The chemical problem at this site, on a bacterial DUF550 domain-containing protein, was to cover a largely helical surface where aromatic and aliphatic side chains lay among acidic ones. Burying nonpolar groups is generally favorable, whereas burying a carboxylate without a partner is costly. All structures and outcomes described here were predicted by computation, and none was measured.

Target sequence: MPSSTTWPGITRRCRKHLTPYDIMQSLTELESERLEWSLQTFTEATAVSSLRKLEGEIKEVEELLTVPTDADPFDWIAALSEEYADCLMCLFDSAGRAGISVELITAAFAAKMTKNKARKWAKNPDNSYSHVK

Starting 83-residue minibinder: DDDDVEEELIKKFKALRKFIKKFKGKDVSGKAIKKLRKALKKFKKALKKFIKKYKDISDDQKKFLKRLFKYAIIAIIFLRANE

Structure prediction before any mutation:
């Protein structure tokens, strides 16, 4: 068994090296680059057609969350992360084609968080929640 | 030795992080892919050995391991994107 200093000390020693900021761009940077490419590549796409694609990607996420699998847990999480990224790309593409930037979405997100925390909520039969008057 | 298992995990983690960083840095050659895959395999092996040895872990230790898991997942995502 490791001593008490082994576990707490190793955790403290490694904290500085565990931030992934060195390996990730911001969503704002990524989406700006993605939208430019998307507009040039998919010239007939629209804000609405991107929402239709999103519907398909939502079903793929749902399948991974609900269908049992023998997959390695690491591979499963990677696949799930990829499908959520596809959902996010479709949603951002729809927003971008409608003139709504990641910055505007972020501002609305923050404001809606405050408003939603002040609401009263009731559980629906499907386990989602809806606010009540 | 218990210290050796923990030291081996940290060593393999540092190697994995190094090759993820090189991969992000535009080195997508077949050699870079092989090195990243090998580092991932070694890290996963060290992680399984560590978890098997320690049955009871604190909430802080769980958070630490979850952060390490994130790097393995990122490596898998990058490898899948280049296959």
């Amino acid at each position: 068994m490791p001593s008490s200093t082994t576990w707490p000390g190793i955790t403290r020693r490694c904290r500085k090296h565990l931030t992934p900021y060195d390996i990730m761009q911001s969503l704002t940077e990524l989406e700006s680059e993605r939208l430019e490419w998307s507009l040039q590549t998919f010239t007939e796409a629209t804000a609405v057609s991107s929402l239709r694609k999103l519907e398909g990607e939502i079903k793929e996420v749902e399948e991974l969350l609900t269908v049992p699998t023998d997959a390695d847990p690491f591979d499963w999480i990677a696949a799930l992360s990829e499908e959520y990224a596809d959902c996010l790309m479709c949603l951002f593409d729809s927003a971008g084609r409608a003139g709504i930037s990641v910055e505007l979405i972020t501002a609305a997100f923050a404001a809606k968080m405050t408003k939603n925390k002040a609401r009263k909520w009731a559980k629906n039969p499907d386990n989602s929640y809806s606010h009540v008057k | 030795d218990d210290d050796d298992v923990e030291e081996e995990l940290i060593k393999k983690f540092k190697a994995l992080r190094k090759f993820i960083k090189k991969f992000k840095g535009k080195d997508v050659s077949g050699k870079a892919i092989k090195k990243l895959r090998k580092a991932l395999k070694k890290f996963k092996k060290a992680l399984k050995k560590f978890i098997k040895k320690y049955k009871d872990i604190s909430d802080d230790q769980k958070k630490f391991l979850k952060r390490l898991f994130k790097y393995a997942i990122i490596a898998i995502i990058f490898l899948r994107a280049n296959e």

Initially, binder helix 1 ran along the target's I10, C14, H17, L18, D22 and I23. Helix 2 reached target W7, D72 and F74, and helix 3 spanned both regions, extending to target A78 and E82. Substitutions always refer to the binder, and each step was made on, and compared with, the best design so far, the incumbent.

In step 1, with Y71F and A72G, the predicted complex seemed just as tightly bound. In helix 3, binder F71 still covered target L18, P20 and I23 but lost the tyrosine's hydrogen bond to the backbone of target T19, while G72 nearly let go of target F74. Neither contact appeared essential, although new helix 1 contacts may have compensated. The starting design remained the incumbent.

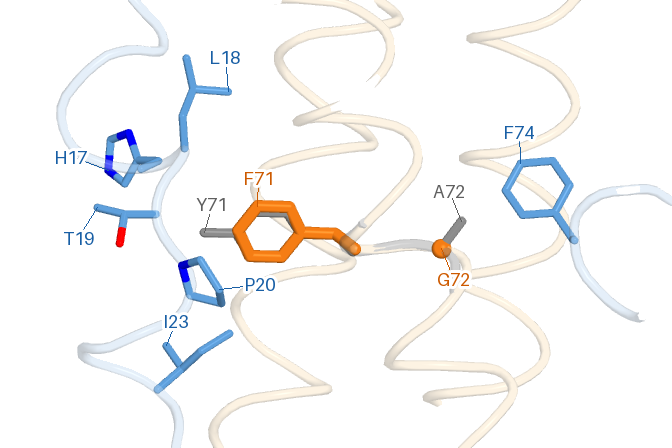
Y71F and A72G near target L18, T19, P20, I23 and F74, with old side chains gray, new ones orange and target residues blue. The close-ups each come from a single predicted structure, whose polar contacts are dashed; only those that persist from model to model count as bonds in the text.

In step 2, the interface after K21R and I76S was predicted to be less stable. Binder R21, in helix 1, gained a salt bridge to target D22 and contact with I23. In helix 3, however, the small, polar serine gave up the isoleucine's packing against target F74 and A78, which may have outweighed that gain. Both were discarded.

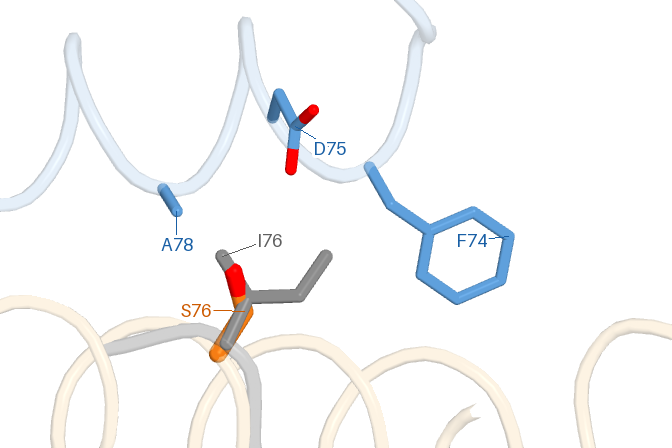
I76S beside target F74, D75 and A78.

Upon K48Y and A72G in step 3, the modelled complex formed as readily as before. The helix 2 lysine had lacked a steady partner, whereas the tyrosine reached target F74. Binder G72 withdrew from that same ring and Y71 lost target I23, so gains and losses perhaps cancelled. The incumbent was unchanged.

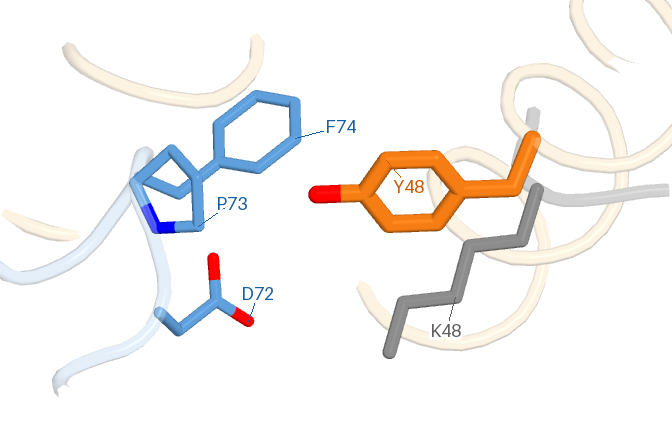
K48Y beside target D72, P73 and F74.

In step 4, R67N with I76T improved predicted binding. In helix 3, binder N67 touched target L18 as the arginine had, and T76 kept target A78 while releasing F74. Threonine has a methyl group that serine lacks, which may explain why it held A78. The contacts, with further losses elsewhere, did not explain the improvement. Both substitutions were carried forward.

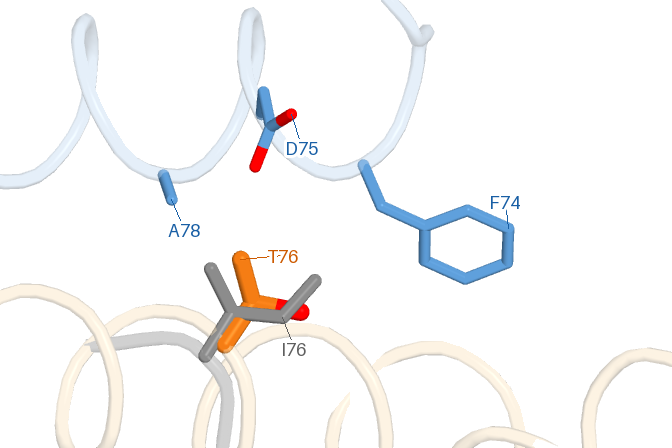
I76T beside target F74, D75 and A78.

With R17Y, A72G and E83Q in step 5, the modelled complex seemed more tightly bound. Binder Y17 replaced a salt bridge to target D22 with a hydrogen bond and lay against target H17 and I23, plausibly suiting this mixed polar and nonpolar patch. Binder G72 again only grazed target F74, and the terminal Q83 had no steady partner. No single substitution could be credited, and all three entered the incumbent.

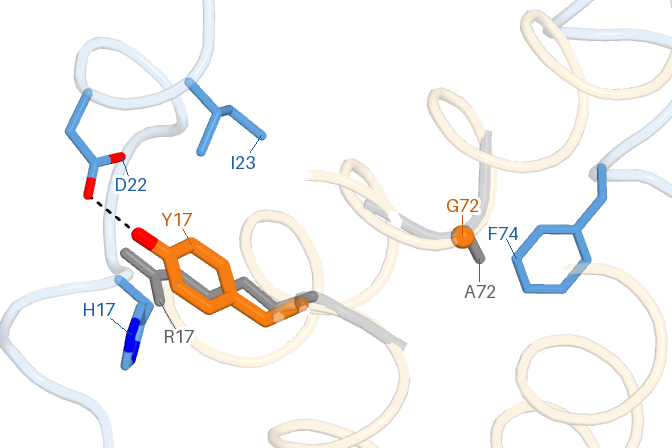
R17Y and A72G with target H17, D22, I23 and F74.

In step 6, the interface after K44E, Q61L, F69L and R80H was predicted to be far less stable. No reliable binding arrangement emerged, so new contacts could not be assigned. In the incumbent, binder K44 and R80 had paired with target D72 and E82, Q61 had touched W7, and F69 had covered P73, F74 and I77. Charge reversal beside target D72 was one plausible cause among several. The set was rejected.

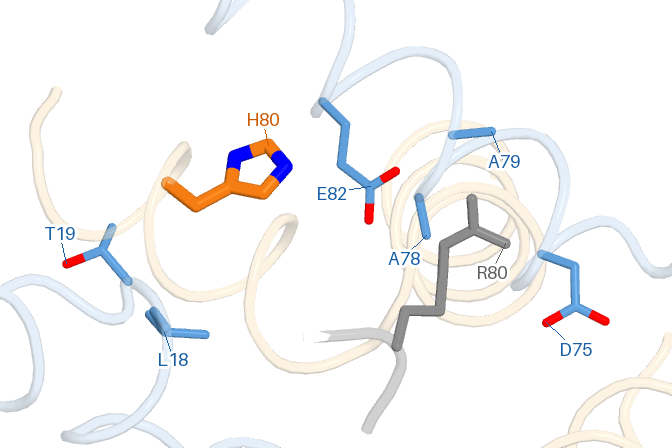
R80H laid onto the earlier design's pose, near target A78, A79 and E82.

Upon L47F and I73V in step 7, the complex was predicted to form more readily. In helix 2, phenylalanine met target F74, which leucine had scarcely reached. In helix 3, valine kept target I77 and A78 and added F74. Binder F43 also joined this cluster, and K48 paired with target D72. Fuller enclosure of the F74 ring may have driven the gain, and both substitutions were retained.

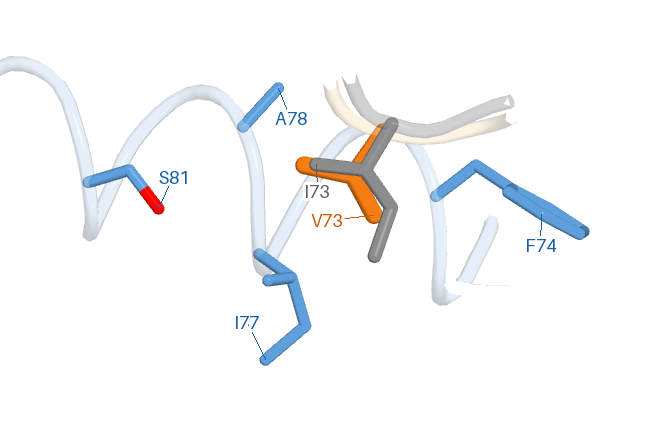
I73V among target F74, I77, A78 and S81.

In step 8, F69Q with G72S greatly weakened predicted binding. The polar glutamine lost the phenylalanine's contacts with target P73 and I77 and only brushed F74. Although binder S72 touched target F74, the binder shifted, and its F43 and F47 left that ring. The nonpolar cluster had apparently come apart, and the incumbent stood.

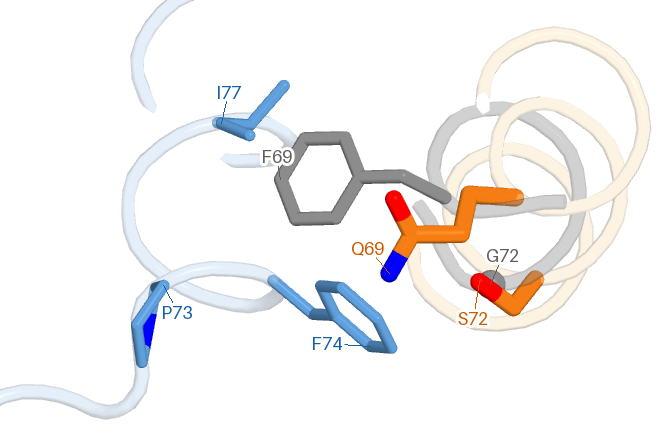
F69Q and G72S facing target P73, F74 and I77.

With I10V, F13N, Y17M and V73F in step 9, the modelled complex seemed far more loosely bound, and the binder could not be placed with confidence. The replaced helix 1 residues had engaged target I10, L18 and D22, respectively, while binder V73 had sat against target F74, I77 and A78. Lost packing along helix 1 or crowding at position 73 could have been responsible. None was kept.

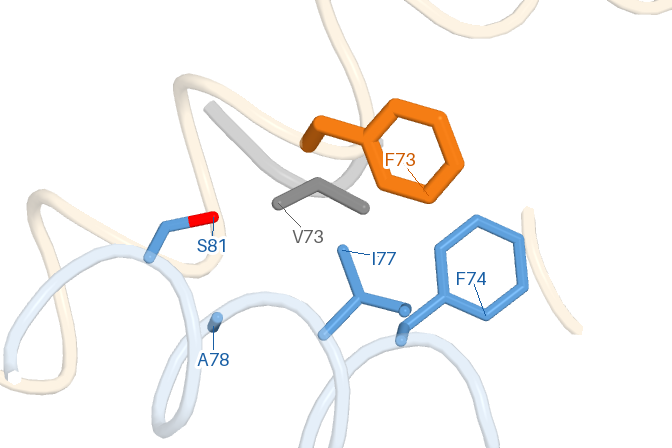
V73F laid onto the earlier design's pose, among target F74, I77, A78 and S81.

In step 10, the interface after K14I, K24V, K48Y and F64L was predicted to be more stable. Binder Y48 exchanged the lysine's salt bridge to target D72 for a hydrogen bond while still touching F74. Binder V24 kept target I23 but lost a backbone hydrogen bond to D22, L64 kept target W7 but lost L18, and I14 had no steady partner. These contacts did not account for the gain, and K48Y had brought no net benefit in step 3, with different neighbors. All four were carried forward.

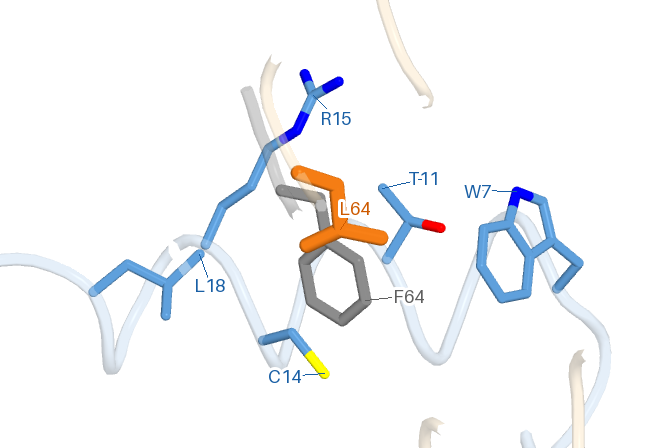
F64L near target W7, T11, C14 and L18.

Upon E6D, Y17L and F69Y in step 11, the modelled complex formed less readily. Binder D6 moved from target W7 to I10, and L17 kept target H17 but lost I23. Binder Y69 preserved the phenylalanine's contacts and added a hydrogen bond to the backbone of target P73. The cost may therefore have lain in helix 1, or in desolvating the new hydroxyl. The incumbent was retained.

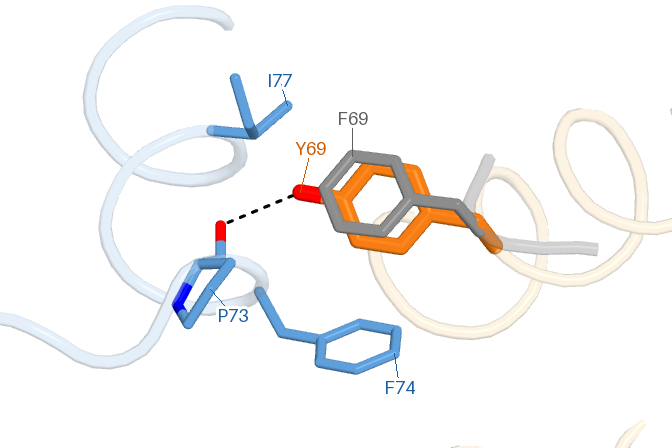
F69Y against target P73, F74 and I77.

In step 12, K44F with I77V sharply weakened predicted binding. Binder F44 still touched target F74 but could not form the salt bridge to D72, while the shorter V77 kept target A78. Together with step 6, this suggested a need for positive charge at position 44, though neither step isolated it. Both were discarded.

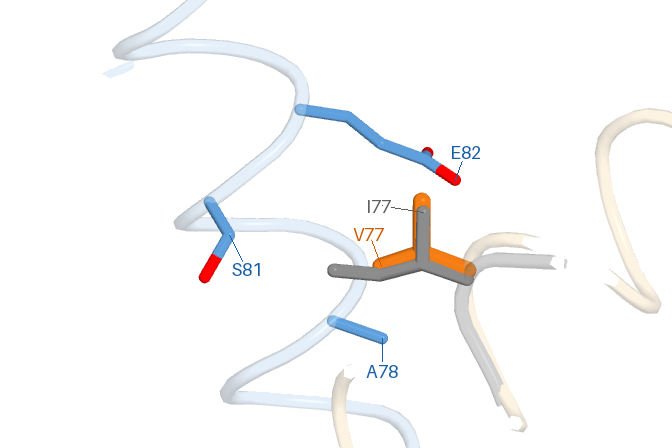
I77V beside target A78, S81 and E82.

With Y17V, I20N, K21F and F69R in step 13, the predicted complex seemed more loosely bound. Binder V17 lost target I23 and scarcely reached H17, while positions 20 and 21 stayed marginal to target I23. Binder R69 kept target F74 and I77 but lost P73, and V24 and Y71 also released target I23. Poorer coverage of both nonpolar patches was a plausible cause, and the set was dropped.

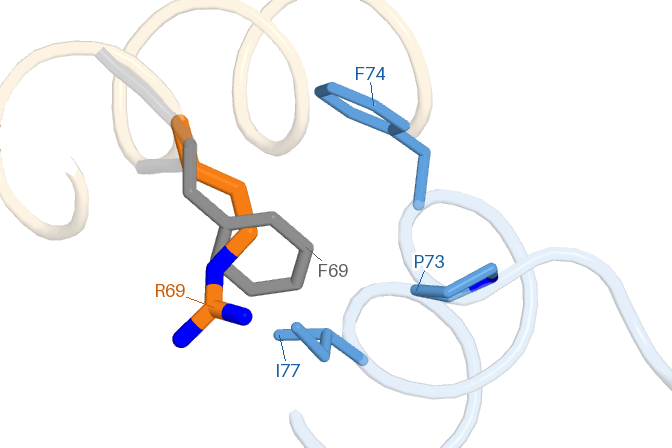
F69R against target P73, F74 and I77.

In step 14, the interface after E7D and Y71Q was predicted to be far less stable. Binder E7 had only skimmed target T5, but Y71 had rested on target L18 and I23 and hydrogen-bonded to the H17 backbone. Neither replacement found a steady partner, and the binder moved. Since phenylalanine had been tolerated in step 1, loss of the ring was the likelier cause. Neither was adopted.

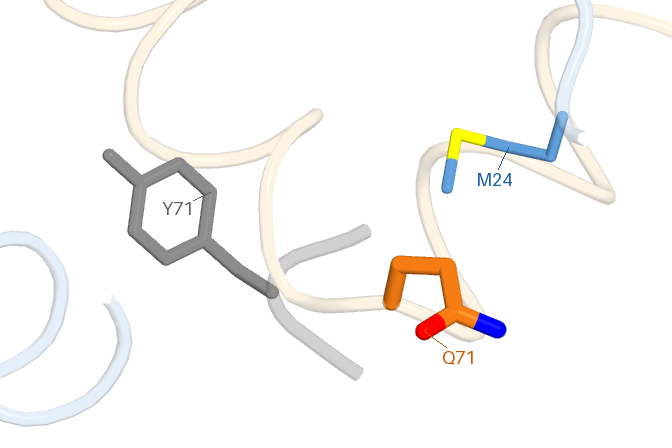
Y71Q near target M24, with the old binder laid onto the new pose.

Upon I10V and F69T in step 15, the complex was predicted to form less readily. Binder V10 kept target I10 and C14 and added R13, whereas the small T69 held only target F74, leaving P73 and I77. Binder F13 also lost target L18. This lost packing seemingly outweighed new hydrogen bonds from binder E6 to the target backbone, and the incumbent stayed.

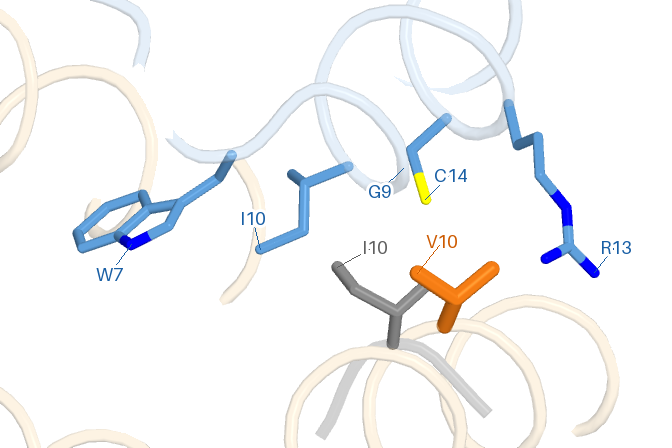
I10V near target W7, I10, R13 and C14.

In step 16, F47Y, Y48N and I77M weakened predicted binding. Binder Y47 and M77 maintained contact with target F74 and A78, respectively, but N48 lost the hydrogen bond to target D72 and most contact with F74. Asparagine was probably too short to serve both residues. These substitutions were not kept.

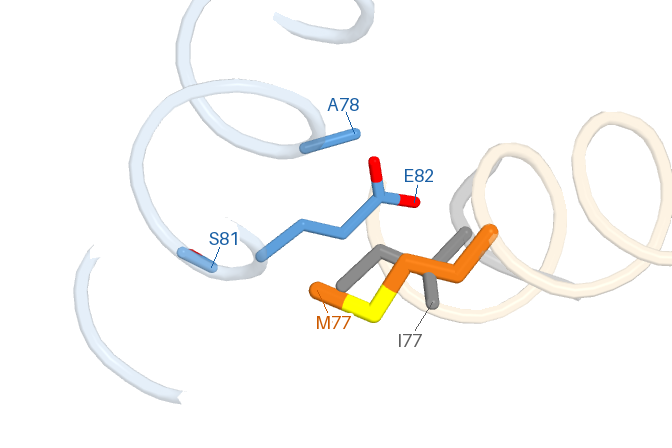
I77M beside target A78, S81 and E82.

The best design was therefore that of step 10, carrying K14I, R17Y, K24V, L47F, K48Y, F64L, R67N, A72G, I73V, I76T and E83Q. It was predicted to bind far better than the starting design, through a confidently modelled interface.

Final sequence: DDDDVEEELIKKFIALYKFIKKFVGKDVSGKAIKKLRKALKKFKKAFYKFIKKYKDISDDQKKLLKNLFKYGVIATIFLRANQ

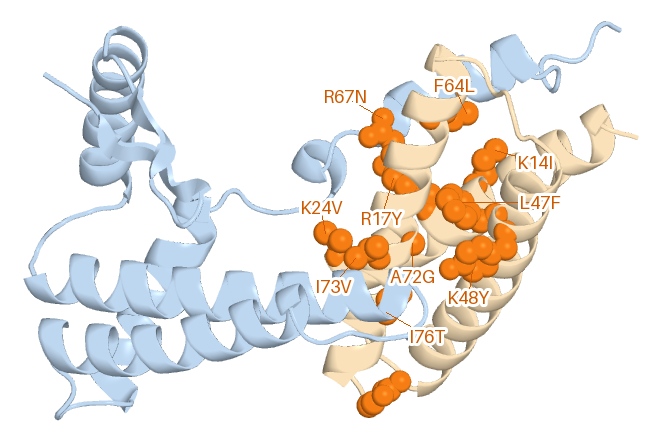
The final complex, with the target pale blue, the binder pale orange and side chains that differ from the start shown as orange spheres.

Overall, the predictions favored enclosing target F74 and its neighbors with aromatic side chains at binder positions 43, 47, 48 and 69, supported by a compact valine at 73. On the other patch, they favored rings at binder 13, 17 and 71 over target C14, H17, L18 and I23. Binder I10 met target I10 and C14, Q61 and L64 met target W7, and T76 and I77 met target A78. The acidic edges were matched by binder K44 and the Y48 hydroxyl at target D72, and by binder R80 at target E82.

The predictions disfavored designs that removed the charge at binder 44, replaced F69 or I77, shortened Y17 or Y48, or lost the ring at 71, although each change was tested only alongside others. Added hydrogen bonds or salt bridges generally did not rescue designs that gave up nonpolar packing.